# Nanobody substitutions against a Roseateles DUF3060 domain-containing protein

Target, a DUF3060 domain-containing protein from Roseateles: MICTIAIAALPLSVHAQPKGVGAIEVNDKVISISGNGHQRTFPCNGRKLEVMGSDHVVTTTGECSHVDVSGANNTVNTAIQAKGVLEVAGANQKVNWKAAGEIRQEISGSDHRIVRVP

Starting binder, a 122-residue nanobody (VHH): QVQLVESGGGLVQAGGSLRLSCAASGRNFIIREMGWFRQAPGKERDIVAAIESNSDFIYYADSVKGRFTISRDNAKNTVYLQMNSLKPEDTAVYYCNAKTRGVGGPEFERSWGQGTQVTVSS

Predicted complex (target, then binder):
């Protein structure tokens, strides 16, 4: 007897995510995300990135001059200018960062995963 | 420049309560987020609770959920931590933290208080 294995197509998104709530500010100097559950990509273009609140997934293209992540359970994928700054506070932050040179890091809080990537 | 002053720490028996306050003062700042961290001897400084100024976002560490309540008074630039059902493992120096932004500028700044001791005896 031949057992037929149904191959389910992967959904276009992995899970139904709640739509993000809370303020997003984008101007010529700053990108700021607050509240809960935003999933966004921004060209950083030398700006400062602020991520507050919880359960955000933020990706940047280009380089940021300063990245500050606080609150809880945020995921940030970013690039930081040489001599730039990475600040991470709060809990359970996942930060994947790259830079062509040295940066300054200030880390506080609990259970972060902060990894420099190629 | 923003200065943070904590108050309300002290010695209390297990099962008791304390309320911490932290007032931010200074010129030309906007508070983005305030929170409480704690550090016991030989331990890292861990987050306890955080609250955003302009949303309903609140975070609690699992170890304090149901026992501690963070609240804010935006008009006074003050955050509070009501600590109930205290346990000896809550013994630590409690630090207030604020993330601020300058009025008219994009500069983010994180400030820390000097800390207030909470001691919970068995």
């Amino acid at each position: 007897m031949i057992c037929t294995i149904a191959i389910a197509a992967l959904p276009l998104s992995v899970h139904a995510q709640p739509k993000g709530v809370g303020a997003i500010e984008v101007n010529d100097k700053v990108i700021s995300i607050s509240g809960n559950g935003h999933q966004r990509t921004f060209p950083c273009n030398g700006r400062k990135l602020e991520v507050m609140g919880s359960d955000h997934v933020v990706t940047t293209t280009g380089e940021c001059s300063h990245v500050d992540v606080s609150g809880a359970n945020n995921t940030v994928n970013t690039a930081i200018q040489a001599k730039g700054v990475l600040e991470v506070a709060g809990a359970n932050q996942k930060v994947n960062w790259k830079a062509a040179g040295e940066i300054r890091q200030e880390i506080s809080g609990s259970d972060h995963r902060i990894v420099r990537v190629p | 420049q923003v200065q943070l002053v904590e108050s309300g720490g002290g010695l209390v028996q297990a099962g008791g309560s304390l309320r911490l306050s932290c007032a931010a003062s200074g010129r030309n700042f906007i508070i983005r987020e305030m929170g409480w961290f704690r550090q016991a001897p030989g331990k890292e400084r861990d987050i306890v609770a955080a609250i955003e100024s302009n949303s309903d976002f609140i975070y609690y560490a699992d170890s304090v959920k149901g026992r501690f309540t963070i609240s804010r008074d935006n008009a006074k630039n003050t955050v509070y931590l009501q600590m109930n059902s205290l346990k000896p493992e809550d013994t630590a120096v409690y630090y207030c933290n604020a993330k601020t932004r300058g009025v008219g500028g994009p500069e983010f700044e994180r400030s820390w208080g000097q800390g207030t001791q909470v001691t919970v005896s068995s």

The site spanned target strands carrying Glu25, Ser32, Lys48, Glu50, Met52, Asp68, Ser70 and Ser108, together with neighbouring glycine-rich loops. The starting nanobody met it with all three CDRs and several framework residues. Numbering runs sequentially along each chain, without an antibody scheme.

All structures and interface scores came from computational prediction, and none was confirmed by experiment. Each mutant was compared with the parent sequence, the best design up to that point, and every substitution was in the binder.

## 1. p.Tyr59His

The p.Tyr59His mutant scored far below the parent sequence. In CDR2, Tyr59 had rested against target Ala72 and Ala91, whereas histidine held no consistent contact, and binder Lys99 also left target Met52. The smaller, more polar ring probably covered these two alanines poorly.

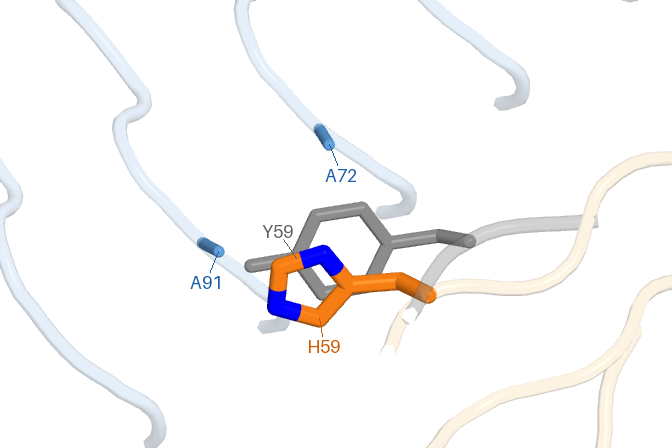
The p.Tyr59His substitution near target Ala72 and Ala91, with the old side chain gray, the new one orange and target residues blue. The close-ups each come from a single predicted structure, whose polar contacts are dashed; the text counts only contacts that most of the models share.

## 2. p.Glu33Gln

With p.Glu33Gln in CDR1, the design scored below the parent sequence. Glutamate had hydrogen-bonded to target Ser70, while glutamine only grazed Met52, Gly53 and Ser70. Despite some new contacts elsewhere, binder Arg32 lost its salt bridge to target Glu50, and binder Lys99 its hydrogen bond to Ser70. The amide apparently gave up a polar contact without supplying useful packing in return.

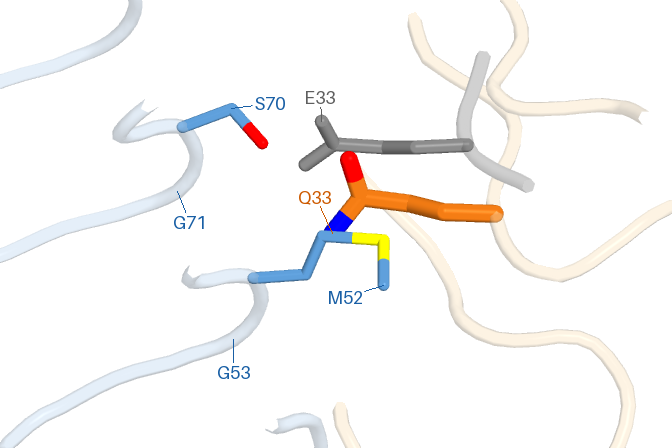
The p.Glu33Gln substitution beside target Met52, Gly53, Ser70 and Gly71.

## 3. p.Arg32Lys

The CDR1 substitution p.Arg32Lys scored below the parent sequence. Arginine had hydrogen-bonded to target Ser32, formed a salt bridge with Glu50 and lain against Met52. Lysine kept the Met52 contact but paired with Glu25 instead. Binder Phe108 and Trp112 also lost packing against target Val30 and Ser108, respectively, so the cost may have arisen partly away from the substitution.

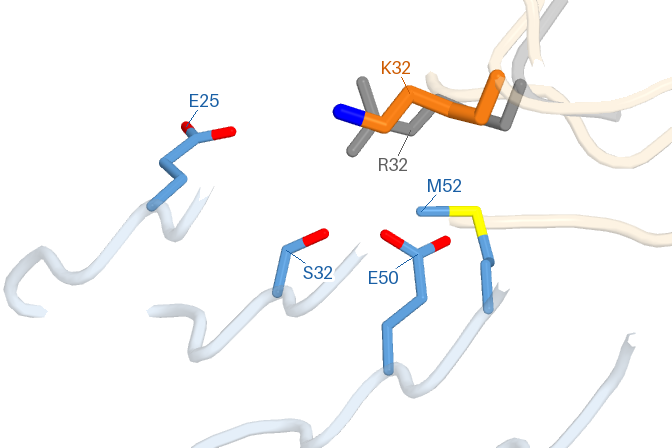
The p.Arg32Lys substitution among target Glu25, Ser32, Glu50 and Met52.

## 4. p.Arg32Ile

Scoring far below the parent sequence was p.Arg32Ile. The complex could not be placed reliably, leaving no new contacts to interpret. Isoleucine is short, branched and uncharged, and presumably could not replace arginine's polar interactions with target Ser32 and Glu50.

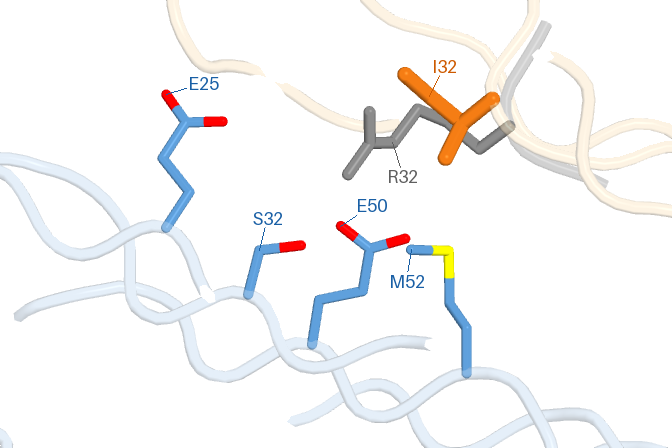
The p.Arg32Ile substitution with target Glu25, Ser32, Glu50 and Met52.

## 5. p.Glu33Asp

The p.Glu33Asp mutant fell far below the parent sequence, and its binding mode was uncertain. Aspartate keeps glutamate's charge but is one methylene shorter. It may have been unable to reach target Ser70, while still bringing a carboxylate near the nonpolar Met52.

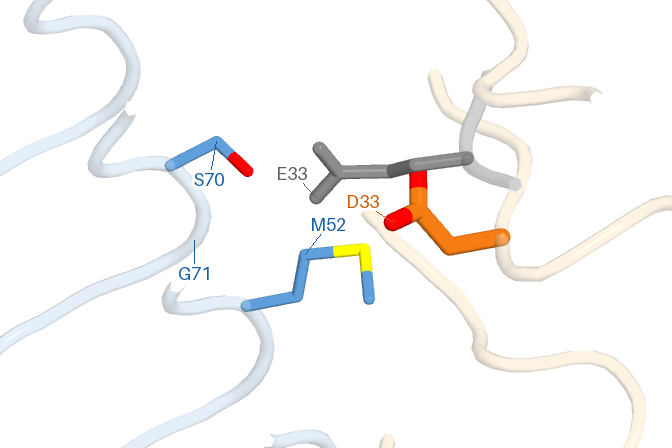
The p.Glu33Asp substitution near target Met52, Ser70 and Gly71.

## 6. p.Phe57Ile

In CDR2, p.Phe57Ile scored far below the parent sequence. Phenylalanine had covered target Gly53, Ser54 and Gly71, but isoleucine packed only against Gly35. Binder Phe108 gained contacts with target His66 and Asp68, while binder Trp112 left target Ser108. Glycine-rich loops expose their backbone, which a flat ring probably fits better than a branched chain.

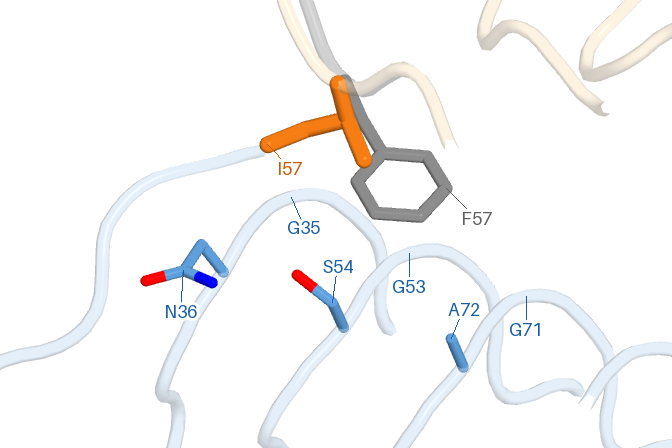
The p.Phe57Ile substitution by target Gly35, Gly53, Ser54 and Gly71.

## 7. p.Arg110Glu

The CDR3 charge reversal p.Arg110Glu landed far below the parent sequence. Arginine had formed a salt bridge with target Asp68, and the mutant yielded no dependable arrangement of the two chains. Repulsion from Asp68 and nearby target Glu87 was a plausible cause.

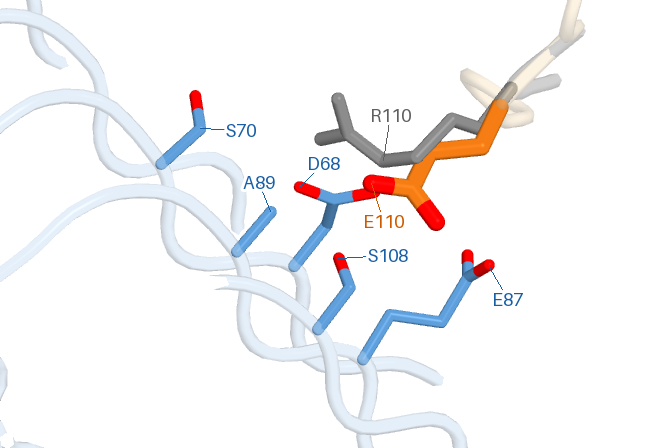
The p.Arg110Glu mutant laid onto the parent sequence's pose, near target Asp68, Ser70 and Glu87.

## 8. p.Phe57Trp

The p.Phe57Trp mutant scored above the parent sequence. Tryptophan preserved the packing on target Gly53, Ser54 and Gly71 and added a hydrogen bond to Ser54. The indole ring likely suited these loops because it combines a broad, flat face with a hydrogen-bond donor. Trp57 was carried forward.

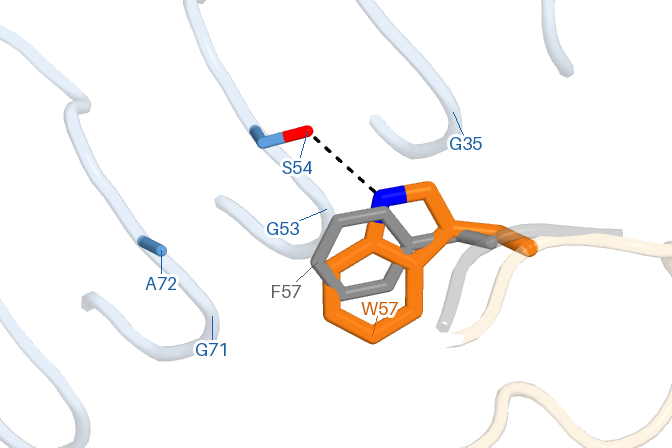
The p.Phe57Trp substitution against target Gly53, Ser54 and Gly71.

## 9. p.Glu33Asp

Repeated with Trp57 in place, p.Glu33Asp again scored far below the parent sequence. Where glutamate had hydrogen-bonded to target Ser70, aspartate once more left the complex without a trustworthy model. The larger CDR2 ring did not offset the apparent mismatch of this short acid.

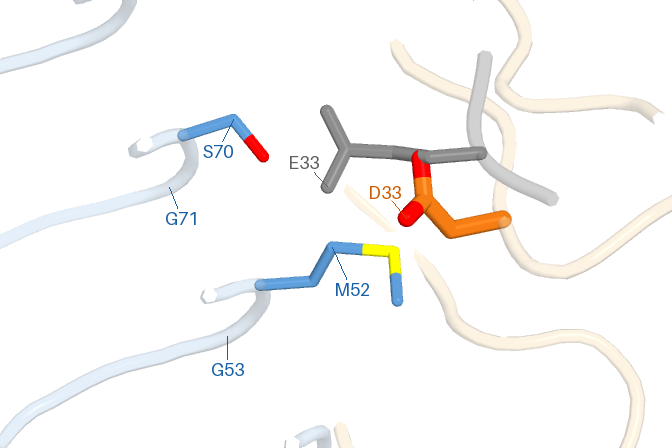
The p.Glu33Asp substitution beside target Met52, Gly53, Ser70 and Gly71.

## 10. p.Arg32Lys

On the Trp57 background, p.Arg32Lys scored about level with the parent sequence and was not kept. Lysine stayed against target Met52 but lost arginine's bonds to Ser32 and Glu50, while binder Phe108 gained packing on target Asp68. Those particular bonds therefore seemed dispensable here, given a long, positive side chain. The contacts did not clearly explain the difference from mutant 3.

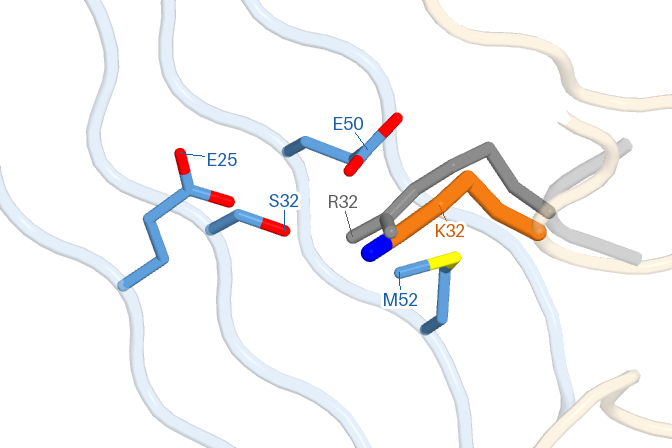
The p.Arg32Lys substitution near target Glu25, Ser32, Glu50 and Met52.

## 11. p.Glu107Thr

The CDR3 substitution p.Glu107Thr left the score essentially unchanged from the parent sequence. Both glutamate and threonine merely brushed target Lys48, which suggested that the charge contributed little at this stage. Glu107 stayed.

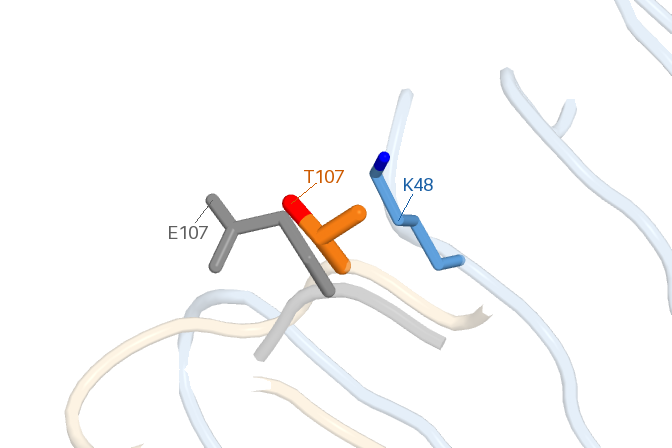
The p.Glu107Thr substitution next to target Lys48.

## 12. p.Pro106Val

With p.Pro106Val, also in CDR3, the score rose above that of the parent sequence. Valine kept proline's packing on target Lys29 and added a backbone hydrogen bond to Lys48. Binder Phe37 and Phe108 gained packing on target Gly109 and Asp68, respectively, although binder Lys99 lost its bond to target Ser70. Replacing proline frees a backbone NH and relaxes the chain, which may have let CDR3 settle along the target strand. Val106 joined the parent sequence.

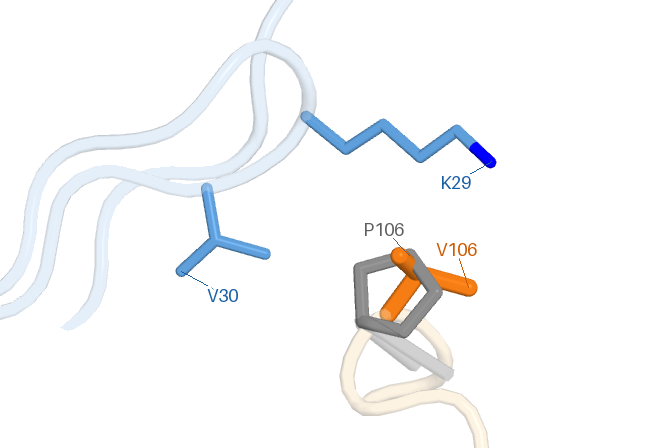
The p.Pro106Val substitution beside target Lys29 and Val30.

## 13. p.Phe108Arg

The p.Phe108Arg mutant scored far below the parent sequence. This CDR3 phenylalanine had lain across target Val30, Lys48, Leu49, Glu50, His66 and Asp68. Arginine made only a salt bridge to Glu50, and binder Val106 lost its backbone bond to Lys48. Although the patch held charged residues, its strands and the carbon portions of its side chains apparently favored a ring over an ion pair.

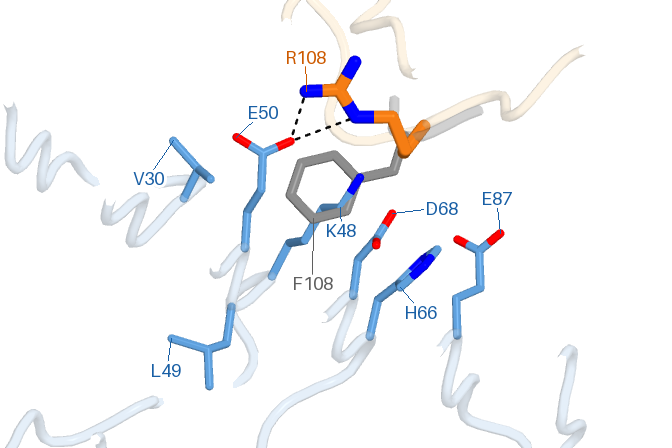
The p.Phe108Arg substitution among target Val30, Lys48, Leu49, Glu50, His66 and Asp68.

## 14. p.Arg32Trp

Introducing p.Arg32Trp put the design far below the parent sequence. Tryptophan gave up arginine's interactions with target Ser32 and Glu50 and only skimmed Ala23, Glu25, Ser34 and Met52. Contacts shifted elsewhere too, with binder Glu33 and Glu52 losing hydrogen bonds to target Ser70 and Gly53, respectively. As with isoleucine, the absence of a long, flexible cation near the target's glutamates was a likely explanation.

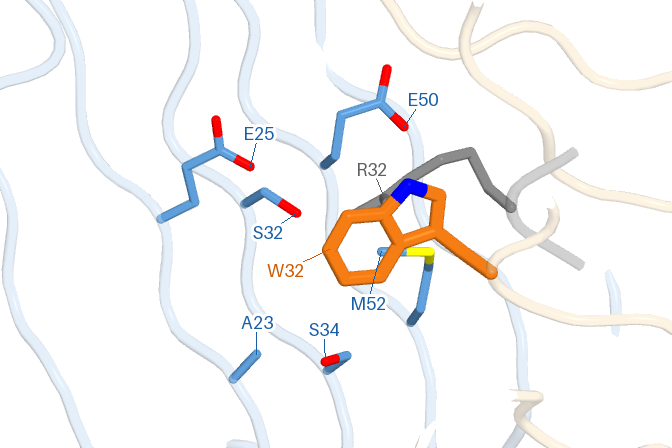
The p.Arg32Trp substitution near target Glu25, Ser32, Ser34, Glu50 and Met52.

## 15. p.Phe108Ser

The score for p.Phe108Ser was far below that of the parent sequence. Serine made backbone hydrogen bonds to target Lys48 and Glu50 and a further hydrogen bond to Glu50, but the ring's broad packing vanished. Binder Lys99 also lost its packing and salt bridge with Glu50. Together with the arginine mutant, this suggested that polar bonds could not replace coverage of this patch.

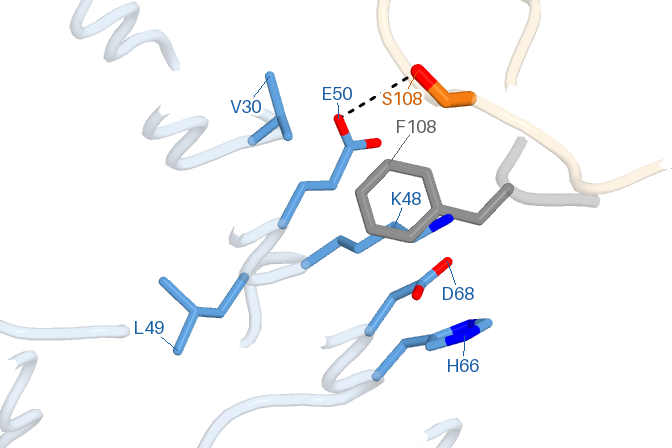
The p.Phe108Ser substitution with target Val30, Lys48, Leu49, Glu50, His66 and Asp68.

## 16. p.Trp57Phe

The reversion p.Trp57Phe scored below the parent sequence. Phenylalanine still covered target Gly53, Ser54 and Gly71, but the hydrogen bond to Ser54 disappeared. This mirrored mutant 8 and supported a contribution from that bond, though the larger ring may also have mattered.

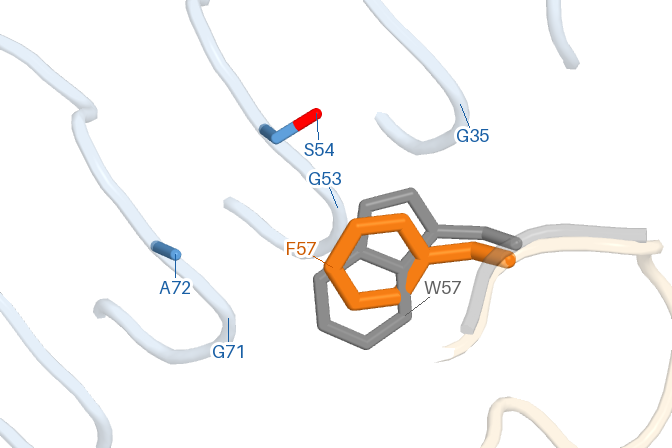
The p.Trp57Phe substitution against target Gly53, Ser54 and Gly71.

## 17. p.Val106Ile

The p.Val106Ile mutant roughly matched the parent sequence in score, and valine was retained. Isoleucine kept both the packing on target Lys29 and the backbone bond to Lys48, while binder Phe37 slipped off target Gly109. The extra carbon brought no evident benefit, consistent with the earlier gain coming mainly through the backbone.

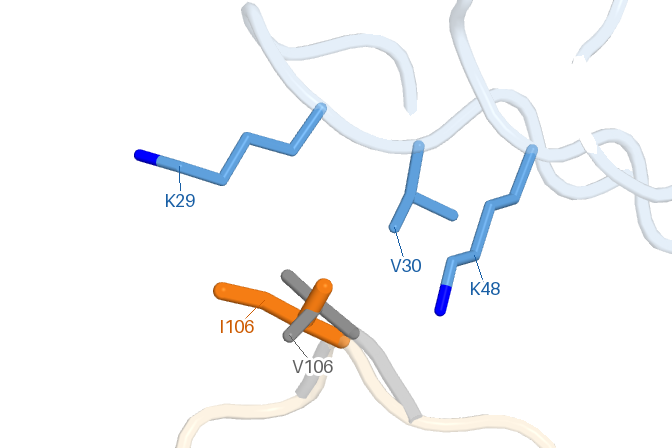
The p.Val106Ile substitution beside target Lys29, Val30 and Lys48.

## 18. p.Glu33Leu

In CDR1, p.Glu33Leu scored above the parent sequence. Leucine traded the hydrogen bond to target Ser70 for packing on Met52. Binder Arg110 now hydrogen-bonded to Ser70 and gained a salt bridge to target Glu87. Since glutamine had fared poorly, removing the charge was probably insufficient on its own, and the benefit more likely came from nonpolar packing and the new Arg110 contacts. Leu33 was carried forward.

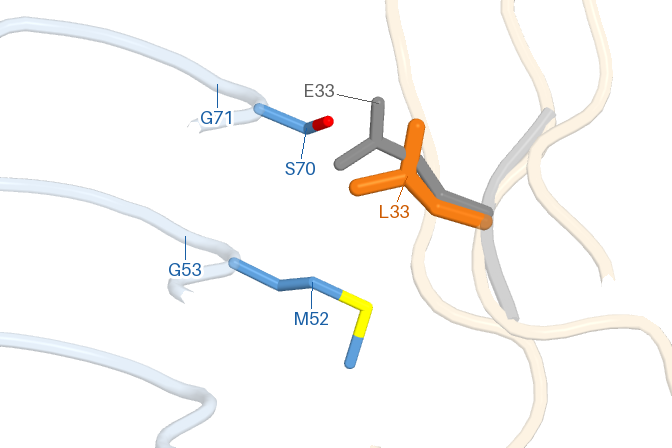
The p.Glu33Leu substitution near target Met52, Gly53, Ser70 and Gly71.

## 19. p.Arg110Leu

With p.Arg110Leu, the design dropped far below the parent sequence. Arginine had bridged target Asp68 and Glu87 and hydrogen-bonded to Ser70, whereas leucine made only glancing contact with Glu87. Binder Leu33, Phe37 and Lys99 lost packing as well. A neutral residue had now failed alongside an acidic one, implying that this spot needed arginine's charge and hydrogen bonding.

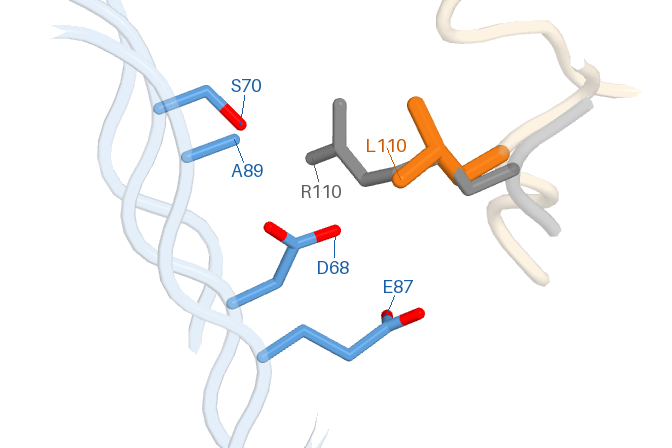
The p.Arg110Leu substitution by target Asp68, Ser70, Glu87 and Ala89.

## The resulting design

The best design overall was mutant 18, carrying p.Glu33Leu + p.Phe57Trp + p.Pro106Val. It scored far above the starting nanobody, and its interface was predicted with confidence.

Final sequence: QVQLVESGGGLVQAGGSLRLSCAASGRNFIIRLMGWFRQAPGKERDIVAAIESNSDWIYYADSVKGRFTISRDNAKNTVYLQMNSLKPEDTAVYYCNAKTRGVGGVEFERSWGQGTQVTVSS

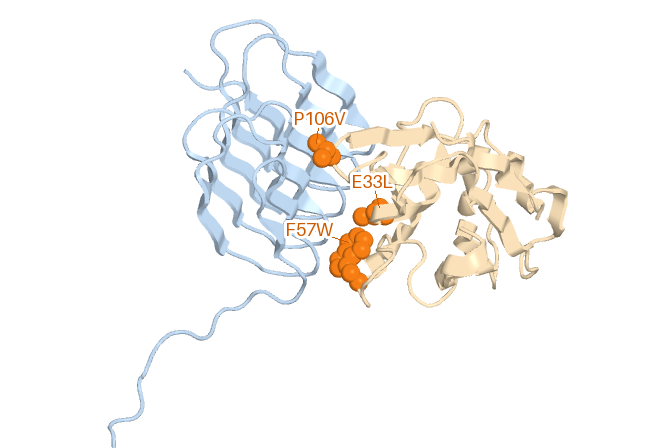
The whole final complex, with the target pale blue, the binder pale orange and the side chains that differ from the start as orange spheres.

## What the predictions favored

The predictions favored long, positive side chains facing the target's acidic strands. Binder Arg110 engaged Asp68, Glu87 and Ser70, and binder Arg32 engaged Glu50 and Ser32, with lysine tolerated at position 32 in one background only. Binder Lys99 and Arg101 added salt bridges, and binder Phe37, Arg45, Asp46, Ile47 and Trp112 supplied framework contacts, but none of these was varied.

Aromatic rings were preferred at three binder positions: tryptophan at 57 over the target's glycine-rich loops, tyrosine at 59 against target Ala72, and phenylalanine at 108 across the patch around target Val30, Lys48 and Glu50. Leucine did best at binder position 33, beside target Met52. At 106, valine or isoleucine allowed a backbone bond to target Lys48 that proline did not make.

In the binder, the predictions argued against isoleucine or tryptophan at 32, aspartate or glutamine at 33, isoleucine at 57, histidine at 59, arginine or serine at 108, and glutamate or leucine at 110.